Substitutions in a minibinder against a nucleotidyltransferase-like protein

The target was a nucleotidyltransferase-like protein from Marinimicrobium.

Target sequence: MTNNDLDRLSAHLANRFPELEICALIGSRARGDAHPDSDWDFAIQWVKAPNDTWSTLTQTETLRLDLANWLSVPAEAIDLVELPTAGLAMRAAVAEEGLPLITRLPWFHFLSRTWRDLEEHYWNDVYAA

Starting binder sequence: MEELKKEYEEAAKAYRRALQLAKEVPPKSSPETKRLHRRIVEDARRYLDAIIEKMLEEARRQQ

The structures and binding effects described here are model predictions, and experiments might show otherwise.

The first candidate, P26V, was predicted to bind about as strongly as the starting design, which remained the baseline. In this binder loop, proline had no steady target contact, and valine only grazed the target's Y122 and V126, probably burying too little surface to matter.

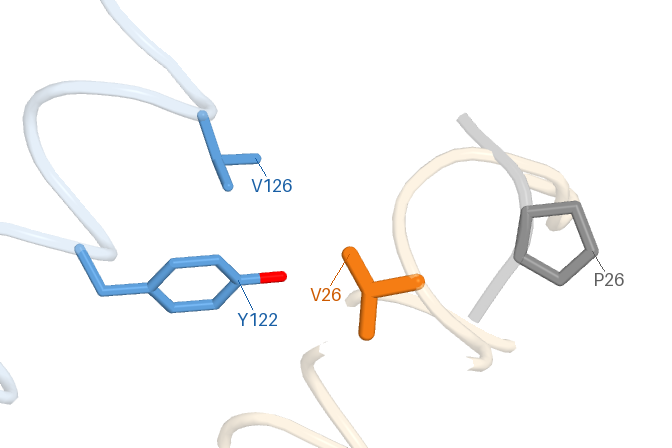
P26V near target Y122 and V126, with the old binder laid onto the new pose, the old side chain gray, the new one orange and target residues blue. Each close-up shows one of several predicted models, with close polar atoms joined by dashes; a bond that most other predictions lack is treated as absent in the text.

With K5E swapped into the first helix, the candidate ended up a weaker binder in the model and was dropped. Both side chains lay against target F108, but glutamate lost lysine's hydrogen bond to the backbone of target T103. Binder R16 also lost its bond to the backbone of target E96, so either loss may have contributed.

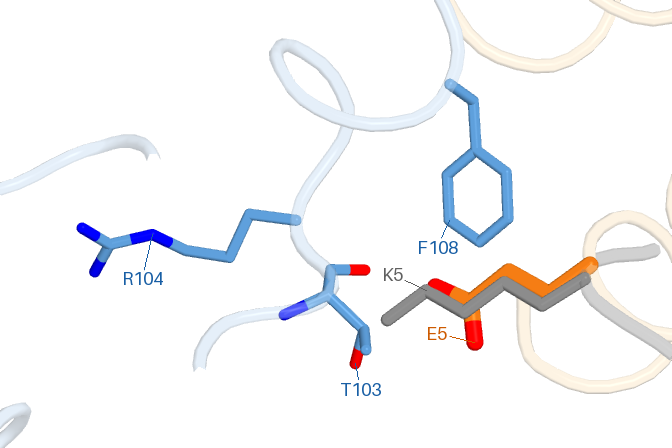
K5E with target T103, R104 and F108.

Against the baseline, the Y15F candidate won on predicted affinity and replaced it. Removing this first-helix hydroxyl ended hydrogen bonds to target E119 and the W115 backbone, while the ring packed against both residues. The pose shifted: binder L19 reached target L118 and Y122, and binder Y8 bonded to the backbone of target A95, although binder K5 lost its contacts. The gain may have come from this reseating.

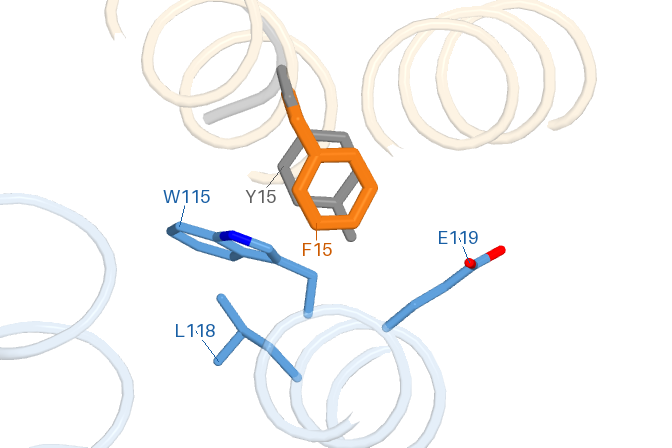
Y15F with target W115, L118 and E119, the old binder laid onto the new pose.

Together, K13L, L19F and R38K rendered the binder far less potent in predicted binding and were discarded. Position 13 lost a glancing contact with target E96, and position 38 still met target W123. Phenylalanine at 19 kept target Y122 but lost L118, suggesting a poorer fit for the ring, though its effect was not isolated.

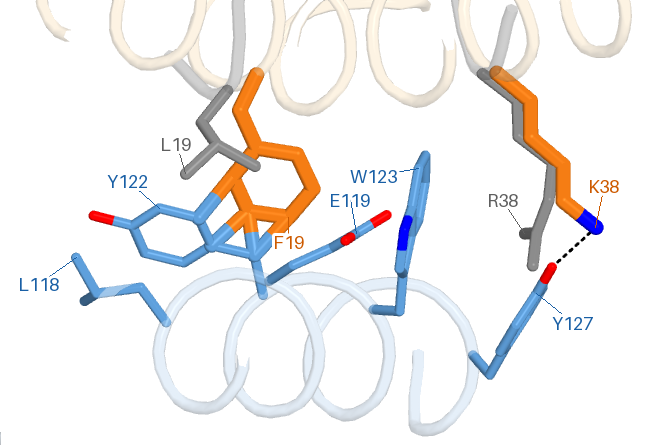
L19F and R38K with target L118, E119, Y122, W123 and Y127.

Once Y8I, V41T and L48Y were made, the modelled interaction was severely undermined, and the baseline stood. Binder Y8 had hydrogen-bonded to target A95 and W115, V41 had rested on target E119 and W123, and L48 on target W115. Isoleucine cannot make tyrosine's side-chain hydrogen bonds, but the candidate could not be placed reliably, leaving the cause uncertain.

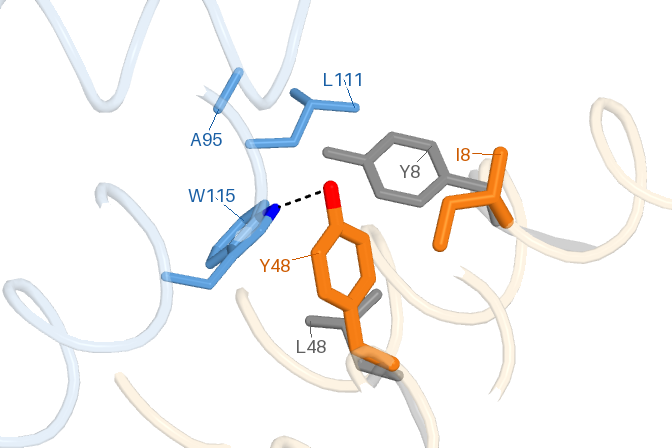
Y8I and L48Y with target A95, L111 and W115.

L19I, within the binding region of the first helix, was predicted to disfavor binding and was rejected. Isoleucine retained leucine's contact with target Y122 but lost L118. Because the two side chains are isomers, shape probably mattered more than hydrophobicity in this setting.

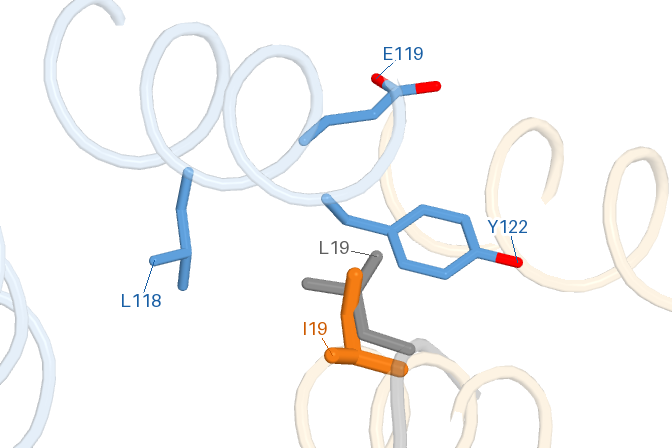
L19I with target L118, E119 and Y122.

The candidate combining F15L, V41K and L56I was computed to bind less strongly than the baseline and was set aside. Binder K41 gained a salt bridge to target E119, but L15 no longer touched that glutamate, and I56 lost target L105 and H109, keeping only F108. The new charge pair apparently did not repay the lost packing.

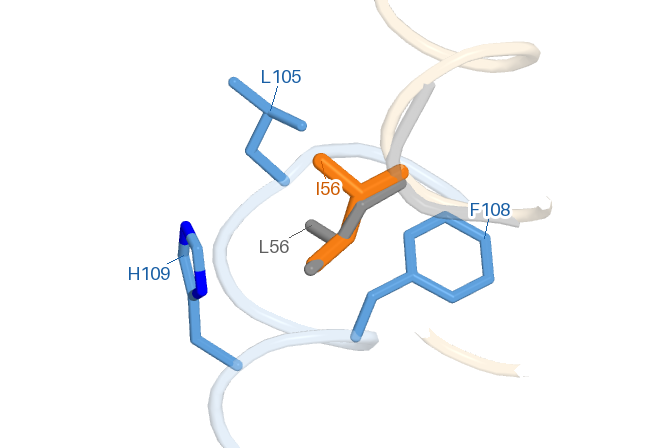
L56I with target L105, F108 and H109.

Swapping in E9K, E42I and A59Y gave a stronger predicted binder, which became the baseline. Position 9, previously without a steady partner, now hydrogen-bonded to the target backbone at E96, E97 and G98. On the second helix, I42 packed against target W123 and removed a negative charge near target E119. Binder Y59 covered target R104, L105 and F108, where alanine had reached only F108. Each substitution plausibly helped, but none was tested alone.

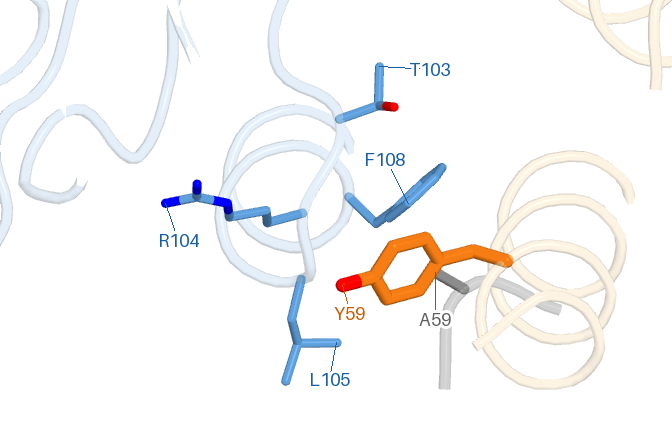
A59Y with target T103, R104, L105 and F108.

Against this baseline, the candidate with K5M, L19I and P26V roughly tied on predicted affinity and was not adopted. Binder M5 found a new contact with target P100, and V26 brushed target V126 and Y127. This time I19 held both target L118 and Y122, suggesting that its fit depended on the surrounding sequence.

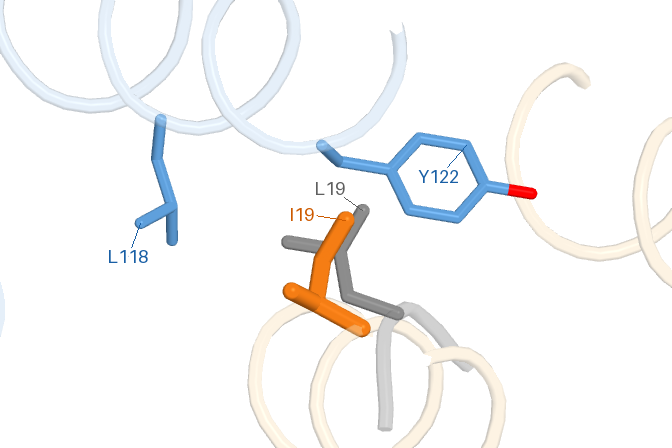
L19I with target L118 and Y122.

R16I, L21D and I51V rendered the binder about equally potent in modelled binding, leaving the baseline unchanged. Positions 21 and 51 had no steady target contact before or after. Isoleucine at 16 still packed against target E96 and W115, despite losing A92 and arginine's salt bridge to E96, so that bridge appeared dispensable here.

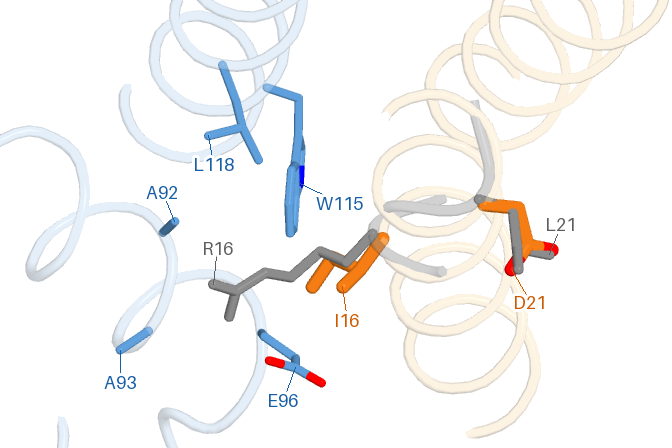
R16I and L21D with target A92, A93, E96, W115 and L118.

Once Y8R, K9G and R45Y were introduced, the predicted interaction was greatly weakened, and the candidate was discarded. Binder Y8 and K9 had both bonded to the target backbone, while R45 had lain across target W115, R116 and E119, forming a salt bridge with the last. Glycine can also destabilize a helix, but without a trustworthy pose these possible costs could not be separated.

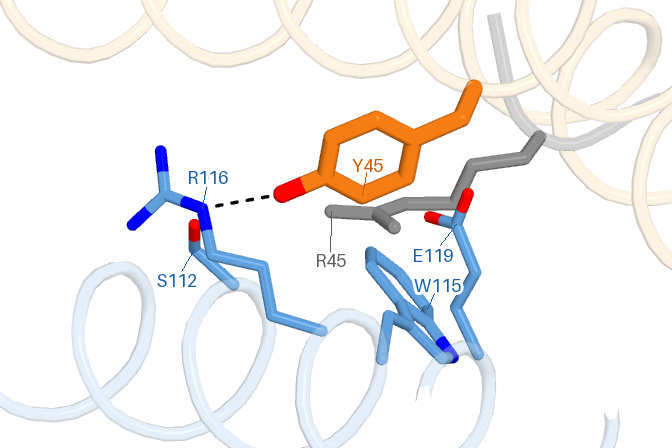
R45Y with target S112, W115, R116 and E119.

L19W, A22I and V41N within the binding region strongly disfavored binding in the model and were not kept. All three original residues had touched target Y122. Binder W19 kept that contact but traded target L118 for V126, I22 moved to target V126 and Y127, and N41 had no steady partner. The added bulk may have displaced the first helix, since binder K9 also lost hydrogen bonds.

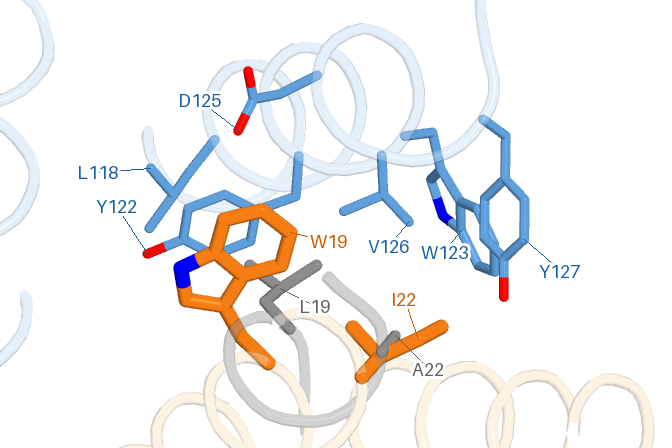
L19W and A22I with target L118, Y122, W123, D125, V126 and Y127.

The F15D, L19M and I52S candidate was predicted to bind far less strongly than the baseline and was rejected. No reliable pose emerged. Binder F15 had packed against target W115 and E119, L19 against target L118 and Y122, and I52 against target L111. Small polar residues at 15 and 52 probably sacrificed hydrophobic burial, and aspartate may have been repelled by target E119.

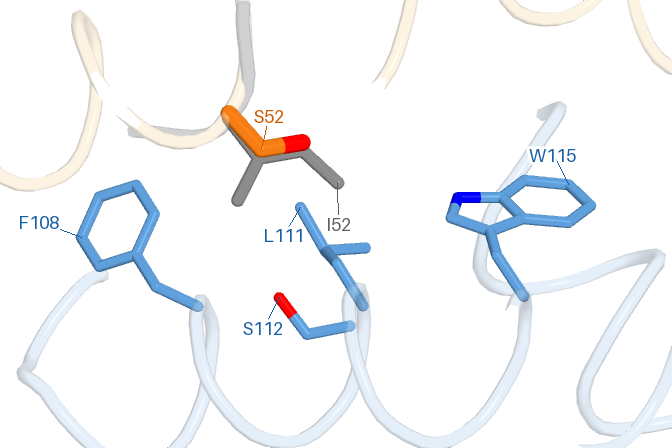
I52S with target F108, L111, S112 and W115, the candidate laid onto the earlier design's pose.

With L48V swapped into the second helix, predicted binding ended up much like that of the baseline, and leucine was retained. Valine still reached target W115, so a slightly smaller hydrophobic residue seemed sufficient.

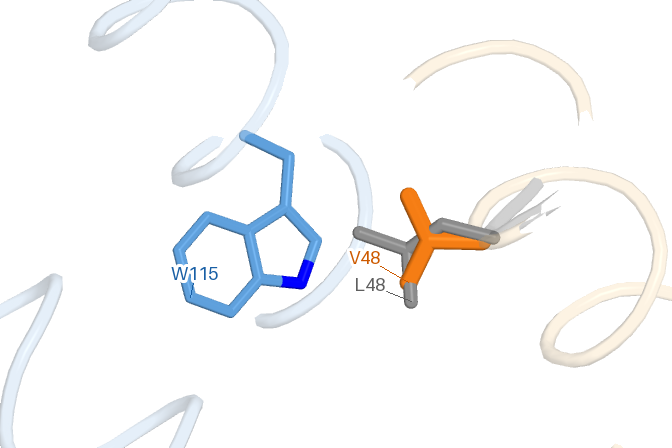
L48V with target W115.

Against the baseline, the candidate carrying R38Q, I40T and L56V won on computed affinity, and these second-helix substitutions were carried forward. Binder Q38 lay against target W123 as arginine had, position 40 remained without a steady contact, and V56 kept target F108 while losing L105. The contacts did not explain the gain.

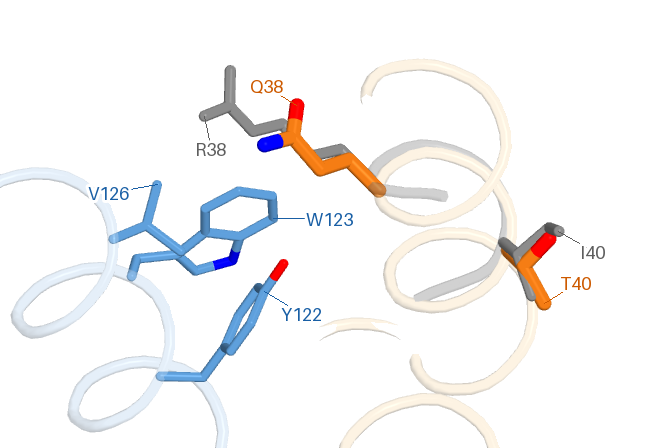
R38Q and I40T with target Y122, W123 and V126.

K9M, L19I and L48G rendered the binder much less potent in predicted binding and were dropped. In this baseline K9 only skimmed target E96, as did methionine. Binder I19 lost target Y122 and scarcely reached L118, while G48 hardly met target W115, from which binder R16 also withdrew. Lost hydrophobic packing, perhaps compounded by glycine's flexibility, was a likely cause.

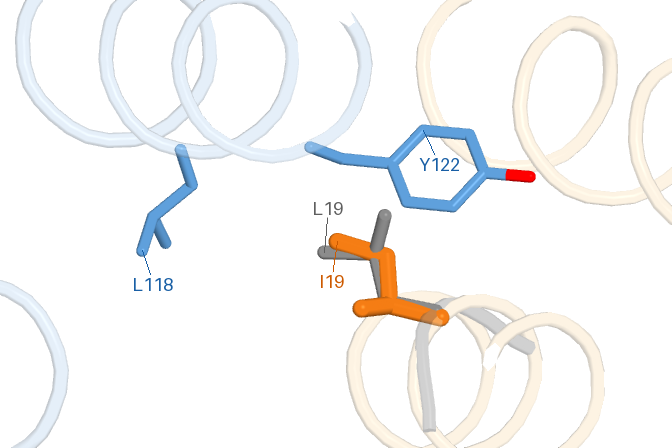
L19I beside target L118 and Y122.

Once R16F was made, the modelled interaction was undermined, so arginine stayed. Phenylalanine kept contact with target A92, E96 and W115 and added L118, but lost the salt bridge. Since the earlier candidate containing R16I had tolerated that loss, a rigid ring may simply have suited this partly acidic site less well.

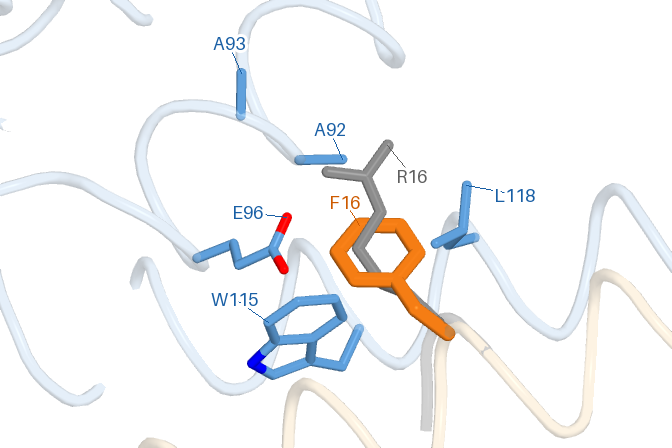
R16F with target A92, A93, E96, W115 and L118.

The best design overall carried E9K, Y15F, R38Q, I40T, E42I, L56V and A59Y. It was predicted to bind far better than the starting design, with a confidently modelled interface.

Final binder sequence: MEELKKEYKEAAKAFRRALQLAKEVPPKSSPETKRLHQRTVIDARRYLDAIIEKMVEEYRRQQ

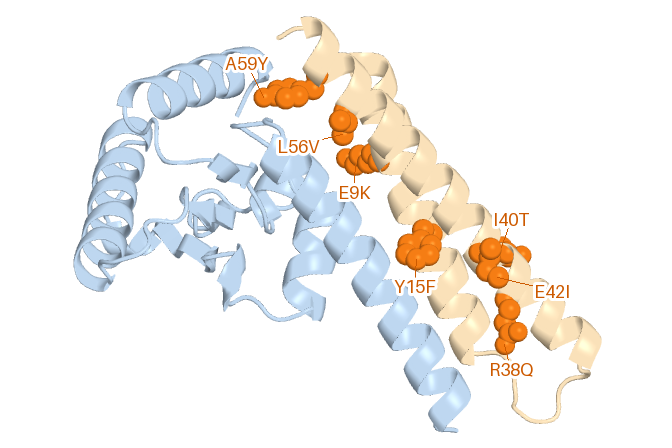
The final complex, with the target pale blue, the binder pale orange and side chains that differ from the start as orange spheres.

The predictions favored a binder that surrounded target W115 using Y8, A12, F15, R16, R45 and L48. Phenylalanine surpassed tyrosine at 15, and leucine or valine served at 48. Polar contacts accompanied this packing: binder Y8 hydrogen-bonded to target W115 and the A95 backbone, while binder R16 and R45 paired with target E96 and E119, respectively. At binder position 19, leucine most dependably spanned target L118 and Y122, with small A22 and then K23 alongside. Binder Q38 and I42 covered target W123, while the largely hydrophobic I52, M55, V56 and Y59 covered the target patch around L105, F108 and L111.

The predictions disfavored glutamate at binder position 5 in the starting pose, phenylalanine at 16, and isoleucine on its own at 19. With less certainty, because the substitutions came in groups, they also argued against replacing Y8 or R45, placing aromatic bulk at 19 or 48, and trading hydrophobic residues at 15, 48 or 52 for polar ones or glycine.